The target was an AlpA-family transcriptional regulator from Sutterellaceae, or possibly one domain of it.

Target sequence: MLKEKMMSNERISGVQAVRLIPAKTVARILNINVRTVWKFMQNKPNFPQPLKRFPRYTRWNEADILNWRDTPQI

The site combined a strand, V15 to L20, with the preceding G14 and a series of loop residues between P45 and N61. R11 sat nearby in a helix. The binder was a nanobody of 121 residues, numbered sequentially along the chain and not by an antibody scheme.

Starting binder: QVQLQESGGGLVQAGGSLRLSCTYSGQTSSIAHMGWFRQAPGKERETVATIVISNGRTQYADAVKGRFTISRDNAKDTVYLEMNSLKPEDTAVYYCASLTYVSDDYGLINWGQGTQVTVSS

Here is the predicted structure of the unmutated complex.
């Protein structure tokens, strides 16, 4: 009778907080200008994609940017 | 909070195909990205494929390009990973994940429980 509650608990997932950063901070991390960040976002296939919650608001997961910086680019 | 439920894993011969599904529920309006990640024994978890929920833009790890396809069905709140031409090195636990915003400076990654994919030679 109560086995269904135990099945739902078996699927508890983990949650991880991440820092979100604006384009100016992305530019600083990558040592490029902000205009280049916008070009990478639009045109570079492997560049991390941002979160767009509202018009004109763009944020990136900081860990994705750091990983992209530190991964050899082809 | 976002809940993720994966399905579709299993055992398959090299060269075969599988489709993984991830249904997301809960406070889903703040989900910006969905993705599939994998972790083989003794290795770090790695990105396989991601999709931007609002516009469908996709990205893939080099090791899976041309073989795997991530897609979404927004009407069913489901993201898929279609895996073709599977190789033994694709053997791993595959995790679905969502990236949601909380504030201008912080987001959350919610991880699914994982589904095992085993590719025999």
């Amino acid at each position: 009778m109560l086995k269904e509650k135990m099945m739902s608990n078996e699927r508890i997932s983990g949650v991880q907080a991440v820092r979100l950063i604006p384009a100016k901070t992305v530019a600083r991390i990558l040592n490029i200008n902000v205009r280049t960040v916008w070009k990478f976002m639009q045109n570079k296939p492997n560049f991390p994609q941002p979160l767009k919650r509202f018009p004109r608001y763009t944020r990136w997961n900081e860990a994705d940017i750091l990983n992209w910086r530190d991964t050899p680019q082809i | 909070q976002v809940q993720l439920q994966e399905s579709g894993g299993g055992l398959v011969q090299a060269g075969g195909s599988l489709r993984l599904s991830c249904t997301y529920s809960g406070q889903t309006s703040s989900i910006a990205h969905m993705g599939w990640f994998r972790q083989a024994p003794g290795k770090e978890r790695e990105t396989v494929a991601t999709i931007v929920i609002s516009n469908g833009r996709t990205q893939y790890a080099d090791a899976v390009k041309g073989r795997f396809t991530i897609s979404r069905d927004n009407a069913k709140d489901t993201v898929y990973l279609e895996m073709n031409s599977l190789k033994p090195e694709d053997t791993a636990v595959y995790y679905c994940a969502s990236l949601t915003y909380v504030s201008d400076d912080y987001g959350l990654i919610n991880w699914g429980q994982g589904t095992q994919v085993t590719v025999s030679s």

At the start, the binder's CDR3 ran alongside the target strand, while CDR1 and CDR2 met the loop around the target's Q49 and L51. Each mutant added one substitution to the running best, and only improvements were kept. All structures and outcomes here were computed, and none was confirmed by experiment.

## Mutant 1: Y101Q

Y101Q, in CDR3, left the design about as likely to bind, by the model. The tyrosine had packed against the target's R53, whereas the smaller, polar glutamine only grazed Y57. The pose shifted, and the binder's D105 gained a salt bridge to the target's R28, which may have offset the lost packing. The starting design remained the running best.

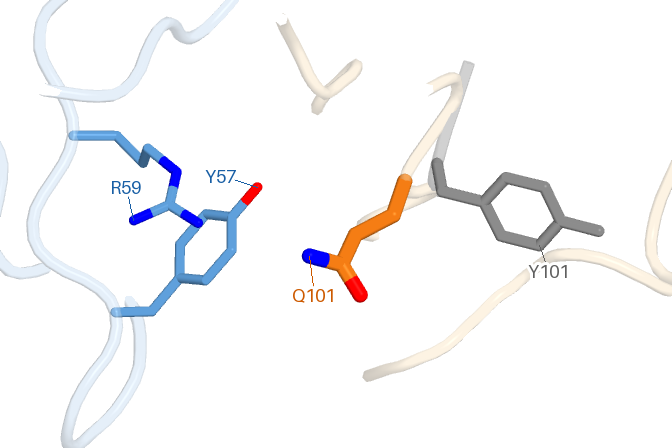
Y101Q near the target's Y57 and R59, with the old binder laid onto the new pose, the old side chain gray, the new one orange and target residues blue. In every panel, a dashed line is a polar contact in that particular model; the text follows the consensus of the predictions, so the two can differ.

## Mutant 2: Y106Q

With Y106Q, also in CDR3, the model rated binding far less likely. The aromatic ring had rested against the target's R19, and the mutant could not be placed with confidence. Glutamine probably could not replace the broad, flat surface that a ring offers an arginine.

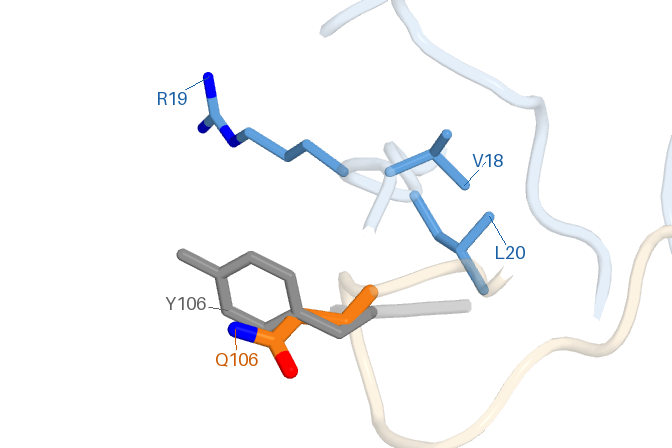
Y106Q laid onto the earlier pose, with the target's V18, R19 and L20.

## Mutant 3: S103D

The CDR3 substitution S103D was less likely to bind, by the model. The serine had made only glancing contact with the target's L20 and R53. Aspartate might have been expected to suit a nearby arginine, yet no reliable pose emerged. The contacts did not explain the loss.

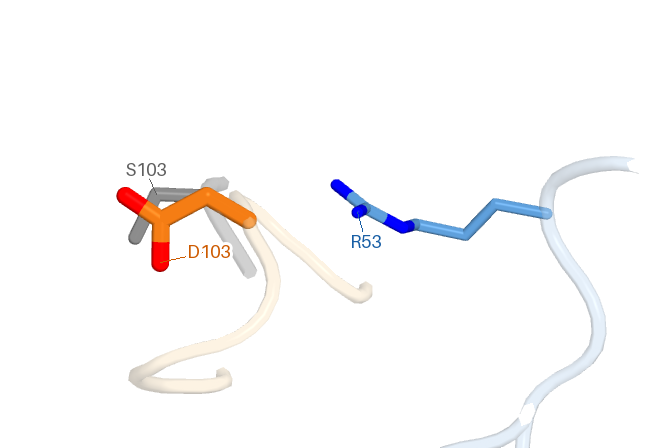
S103D laid onto the earlier pose, with the target's R53.

## Mutant 4: H33N

H33N, in CDR1, lowered the modelled likelihood of binding. The histidine had packed on the target's Q49 and hydrogen-bonded to the backbone of P50. Asparagine can also donate a hydrogen bond, but it is shorter and has no ring, which may be why the mutant's position on the target became uncertain.

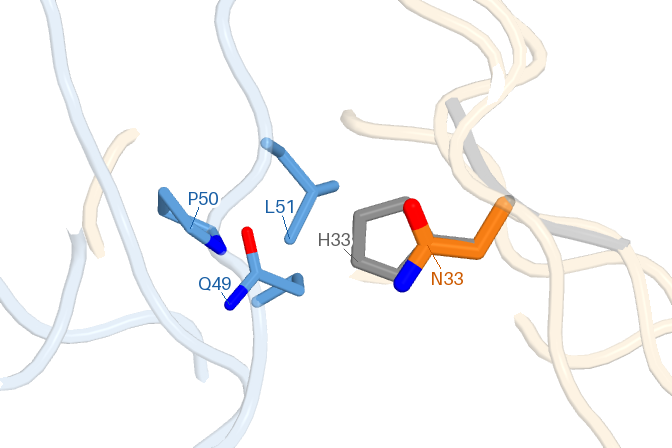
H33N laid onto the earlier pose, with the target's Q49, P50 and L51.

## Mutant 5: L99V

Shortening a CDR3 side chain with L99V made binding less likely in the model. The leucine had packed against the target's L51, and the valine mutant had no dependable pose. Valine is still hydrophobic, so the likely problem was its shorter reach or its branching close to the backbone.

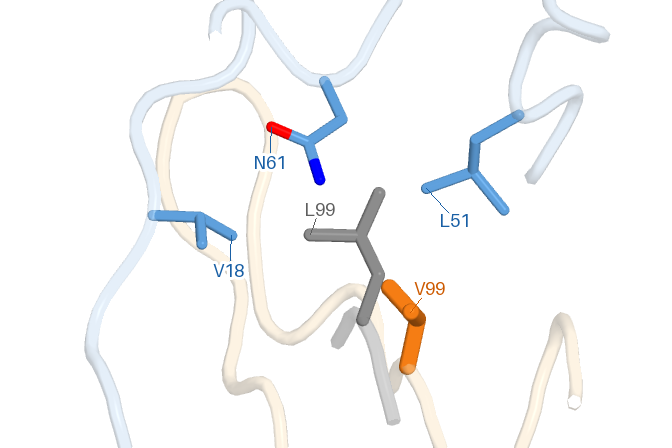
L99V with the target's V18, L51 and N61.

## Mutant 6: S103P

S103P was far less likely to bind, by the model, and its placement was unresolved. The serine's faint contacts with the target's L20 and R53 offered little to lose. Proline restricts the backbone and removes its amide hydrogen. Together with S103D, this suggested that serine mattered for the shape of CDR3.

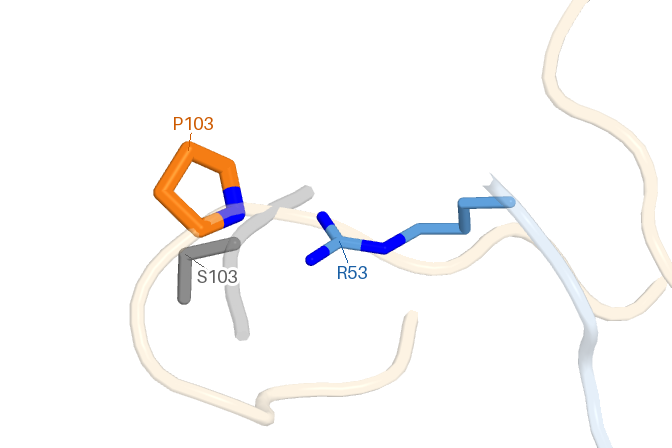
S103P laid onto the earlier pose, with the target's R53.

## Mutant 7: G107V

The model judged G107V, in CDR3, less likely to bind. The glycine had been hydrogen-bonded backbone to backbone with the target's V18, and no convincing pose was found for the mutant. Valine usually suits strands, but here it may have crowded the pairing or disfavored a conformation open to glycine.

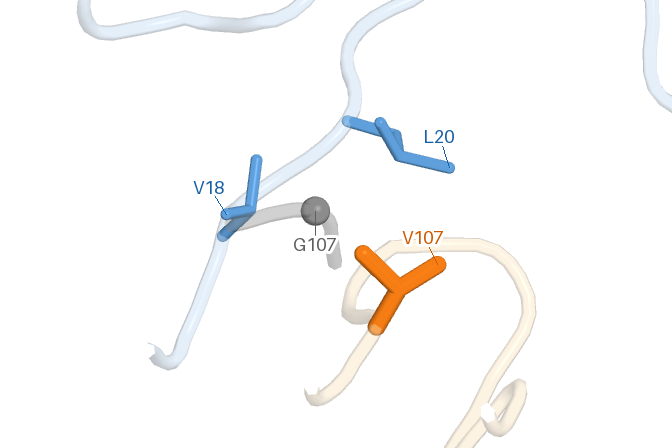
G107V with the target's V18 and L20.

## Mutant 8: I109Y

After I109Y, near the end of CDR3, predicted binding became less likely. The isoleucine had paired its backbone with the target's Q16 and packed its side chain on V18. The mutant did not settle into a trustworthy pose, perhaps because the long tyrosine fitted poorly where a compact, branched side chain had been.

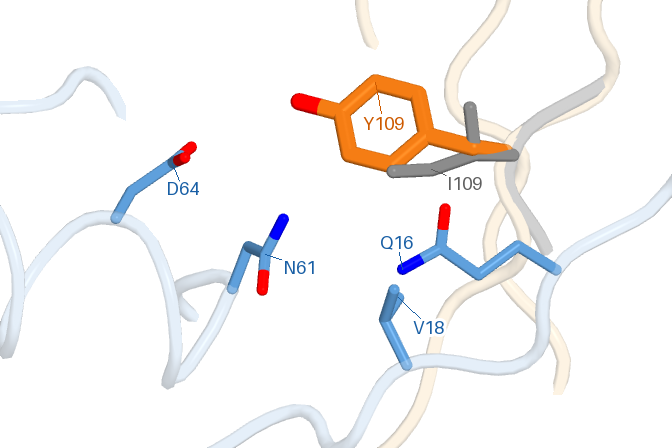
I109Y laid onto the earlier pose, with the target's Q16, V18, N61 and D64.

## Mutant 9: D104L

D104L, in CDR3, was more likely to bind, by the model. The aspartate had formed a salt bridge with the target's R53. Leucine gave this up and packed against F54 and Y57, while its backbone kept the hydrogen bond to R59. The pose shifted, and the binder's Y106 gained contact with the target's A17. Covering aromatic surface was apparently worth more than the charge pair, and this mutant became the running best.

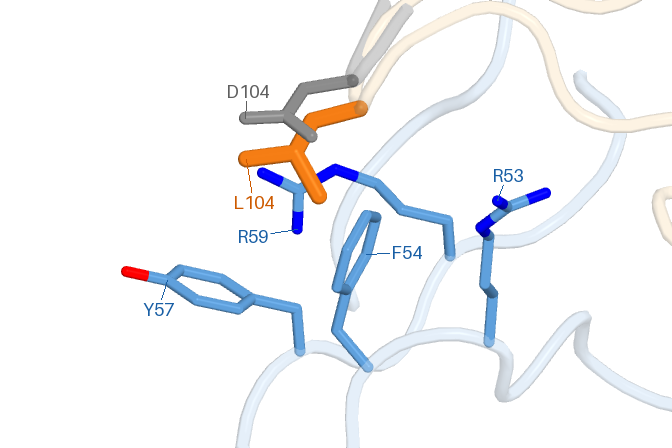
D104L with the target's R53, F54, Y57 and R59.

## Mutant 10: D105R

Reversing a CDR3 charge with D105R made no real difference to the modelled likelihood of binding. Aspartate and arginine both made the same backbone hydrogen bond with the target's L20. The position seemed to contribute through its main chain, and the substitution was not kept.

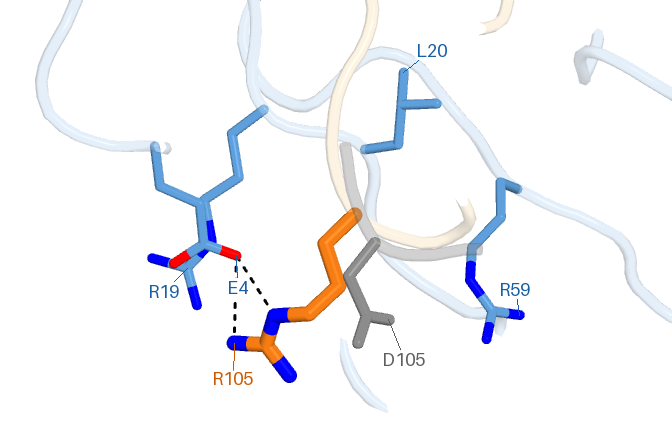
D105R with the target's E4, R19, L20 and R59.

## Mutant 11: Y101L

Y101L came out less likely to bind in the model. In the running best, the tyrosine packed on the target's L51, K52 and R53. Leucine kept L51 and R53 and exchanged K52 for F54, while the binder's Q59 gained packing on the target's Q49. These contacts did not readily account for the decline, although a wholly nonpolar side chain may have been a poorer neighbor for R53.

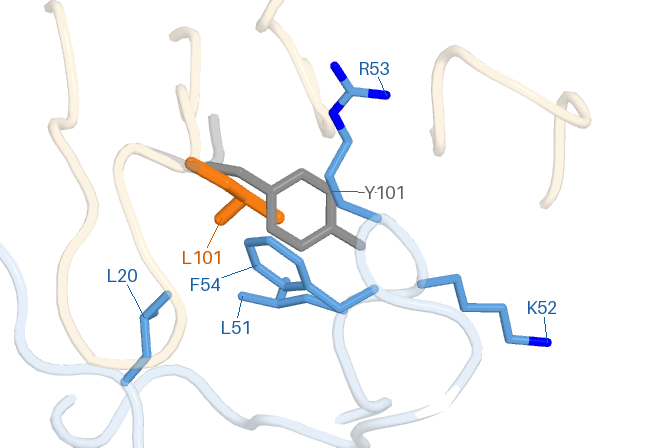
Y101L with the target's L20, L51, K52, R53 and F54.

## Mutant 12: H33L

By the model, H33L was far less likely to bind, and it yielded no credible pose. Leucine has roughly the bulk of histidine but cannot make its side-chain hydrogen bond to the backbone of the target's P50. Alongside H33N, this suggested that the spot beside the target's Q49 needed both a ring's shape and a polar group.

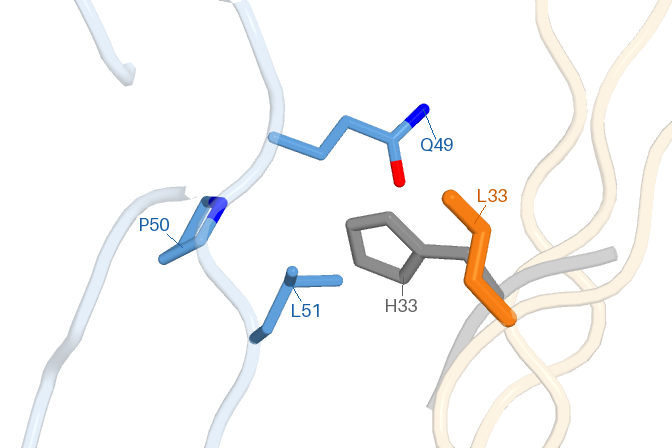
H33L with the target's Q49, P50 and L51.

## Mutant 13: A32M

The CDR1 substitution A32M raised the predicted likelihood of binding. Alanine had reached only the target's L51, while methionine extended across L51, K52 and R53. Its long, flexible side chain was probably well suited to the hydrocarbon stems of lysine and arginine. The running best now carried A32M and D104L.

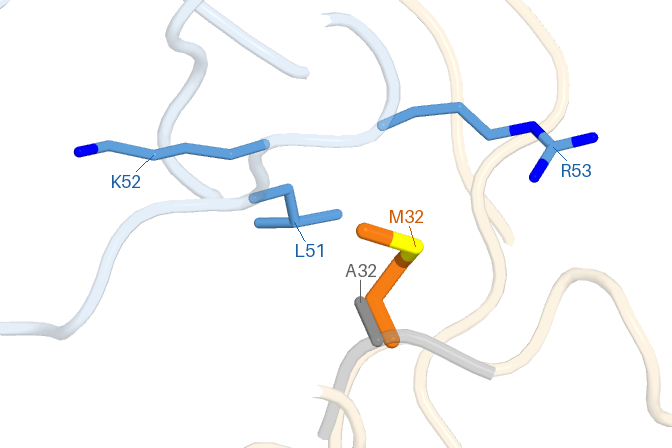
A32M with the target's L51, K52 and R53.

## Mutant 14: L99T

L99T left the design far less likely to bind, by the model. The leucine had still been packing on the target's L51, and the mutant had no well-defined pose. Threonine is as short as valine and also brings a hydroxyl to a hydrophobic contact, which may explain a larger loss than L99V had shown on the starting design.

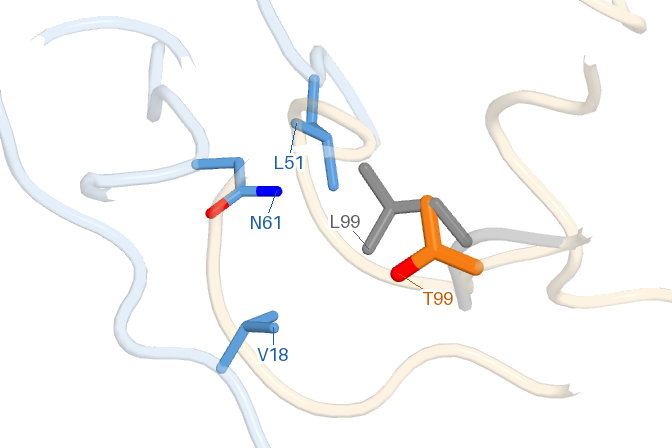
L99T laid onto the earlier pose, with the target's V18, L51 and N61.

## Mutant 15: L108T

For L108T, in CDR3, the model found binding less likely. Leucine had covered the target's V15 and A17, but threonine reached only V15. Elsewhere, the binder's Y101 gained packing on the target's R59, and its framework residue W111 lost contact with S13. The smaller, more polar side chain probably left the strand's hydrophobic face less well covered.

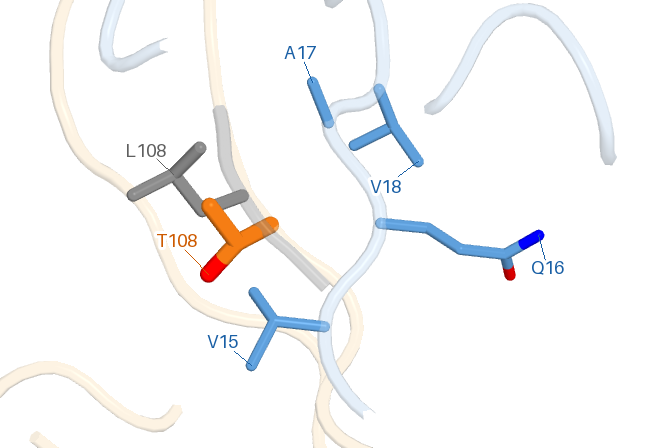
L108T with the target's V15, Q16, A17 and V18.

## Mutant 16: Y101Q

Y101Q, now alongside A32M and D104L, was more likely to bind, by the model. The tyrosine had been packing on the target's L20, L51 and R53. Glutamine kept these, added F54, and hydrogen-bonded with R53, both through its own backbone and to that of the arginine. The binder's S30 gained packing on the target's R53, and L104 on F54. In exchange, M32 lost the target's K52, L104 lost its packing on R59, and W111 lost S13.

The new hydrogen bonding probably supplied what tyrosine and leucine had not. The same substitution had been neutral in the starting design, so its value seemed to depend on the surrounding residues and pose. This mutant became the running best.

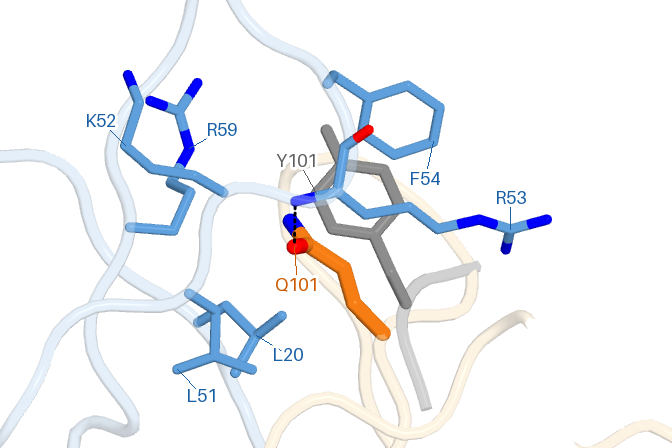
Y101Q with the target's L20, L51, K52, R53, F54 and R59.

## Mutant 17: H33N

On this running best, H33N made modelled binding far less likely. Histidine had packed on the target's Q49 and L51 and hydrogen-bonded to the backbone of P50. Asparagine merely brushed Q49, supporting the idea that it lacked the reach and surface for this position.

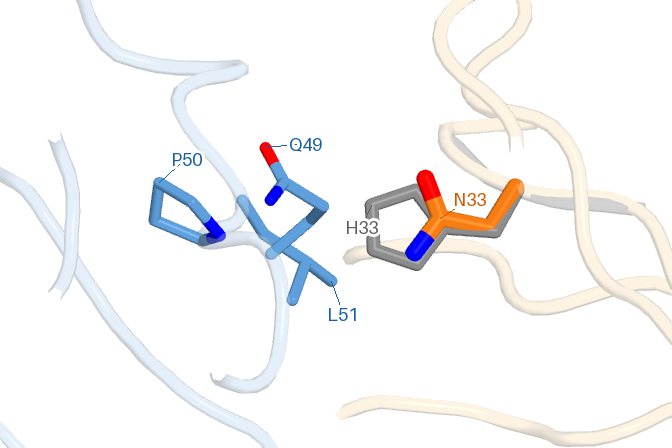
H33N with the target's Q49, P50 and L51.

## Mutant 18: Y106S

The model ranked Y106S as far less likely to bind and could not position it reliably. The tyrosine had by then been packing on the target's A17. Serine retained a hydroxyl but, like glutamine earlier, lacked the ring, which pointed to aromatic bulk as the important feature.

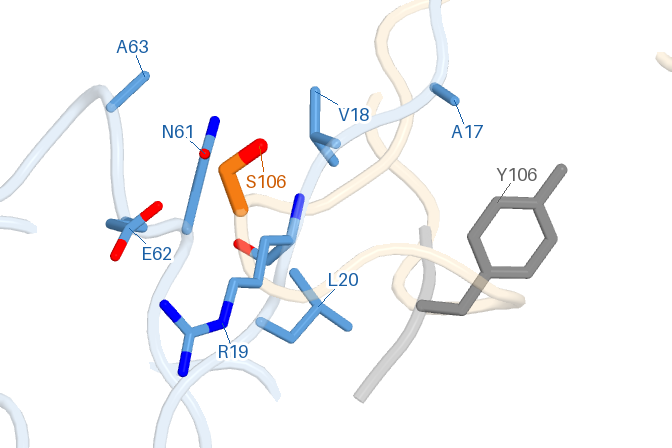
Y106S laid onto the earlier pose, with the target's A17, V18, R19, L20, N61, E62 and A63.

## The resulting design

The overall best was mutant 16, carrying A32M, Y101Q and D104L. By the model, it was far more likely to bind than the starting design, and its interface was predicted with confidence.

Final binder: QVQLQESGGGLVQAGGSLRLSCTYSGQTSSIMHMGWFRQAPGKERETVATIVISNGRTQYADAVKGRFTISRDNAKDTVYLEMNSLKPEDTAVYYCASLTQVSLDYGLINWGQGTQVTVSS

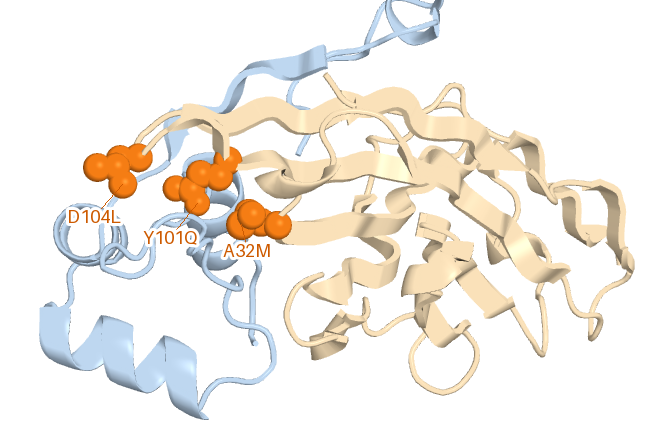
The final complex, with the target pale blue, the binder pale orange and side chains that differ from the start as orange spheres.

## What the target wanted

The predictions favored a binder that paired with the target's strand. The backbones of the binder's D105, G107, I109 and W111 bonded to the target's L20, V18, Q16 and G14, respectively. Along this stretch, the model preferred an aromatic ring at 106, glycine at 107, leucine at 108 and isoleucine at 109, while 105 accepted either charge.

At the target's loops, the predictions favored binder histidine at 33 against Q49 and P50, leucine at 99 against L51, and methionine at 32 across L51 and R53. They also favored leucine at 104 against the target's F54 and Y57 and, with M32 and L104 in place, glutamine at 101 to hydrogen-bond with R53. In CDR2, V52, R57 and Q59 met the target between P45 and Q49, but were never varied.

The changes to avoid, by the model, were replacing H33 or Y106, shortening L99 or L108, enlarging G107 or I109, and placing leucine at 101 or aspartate or proline at 103.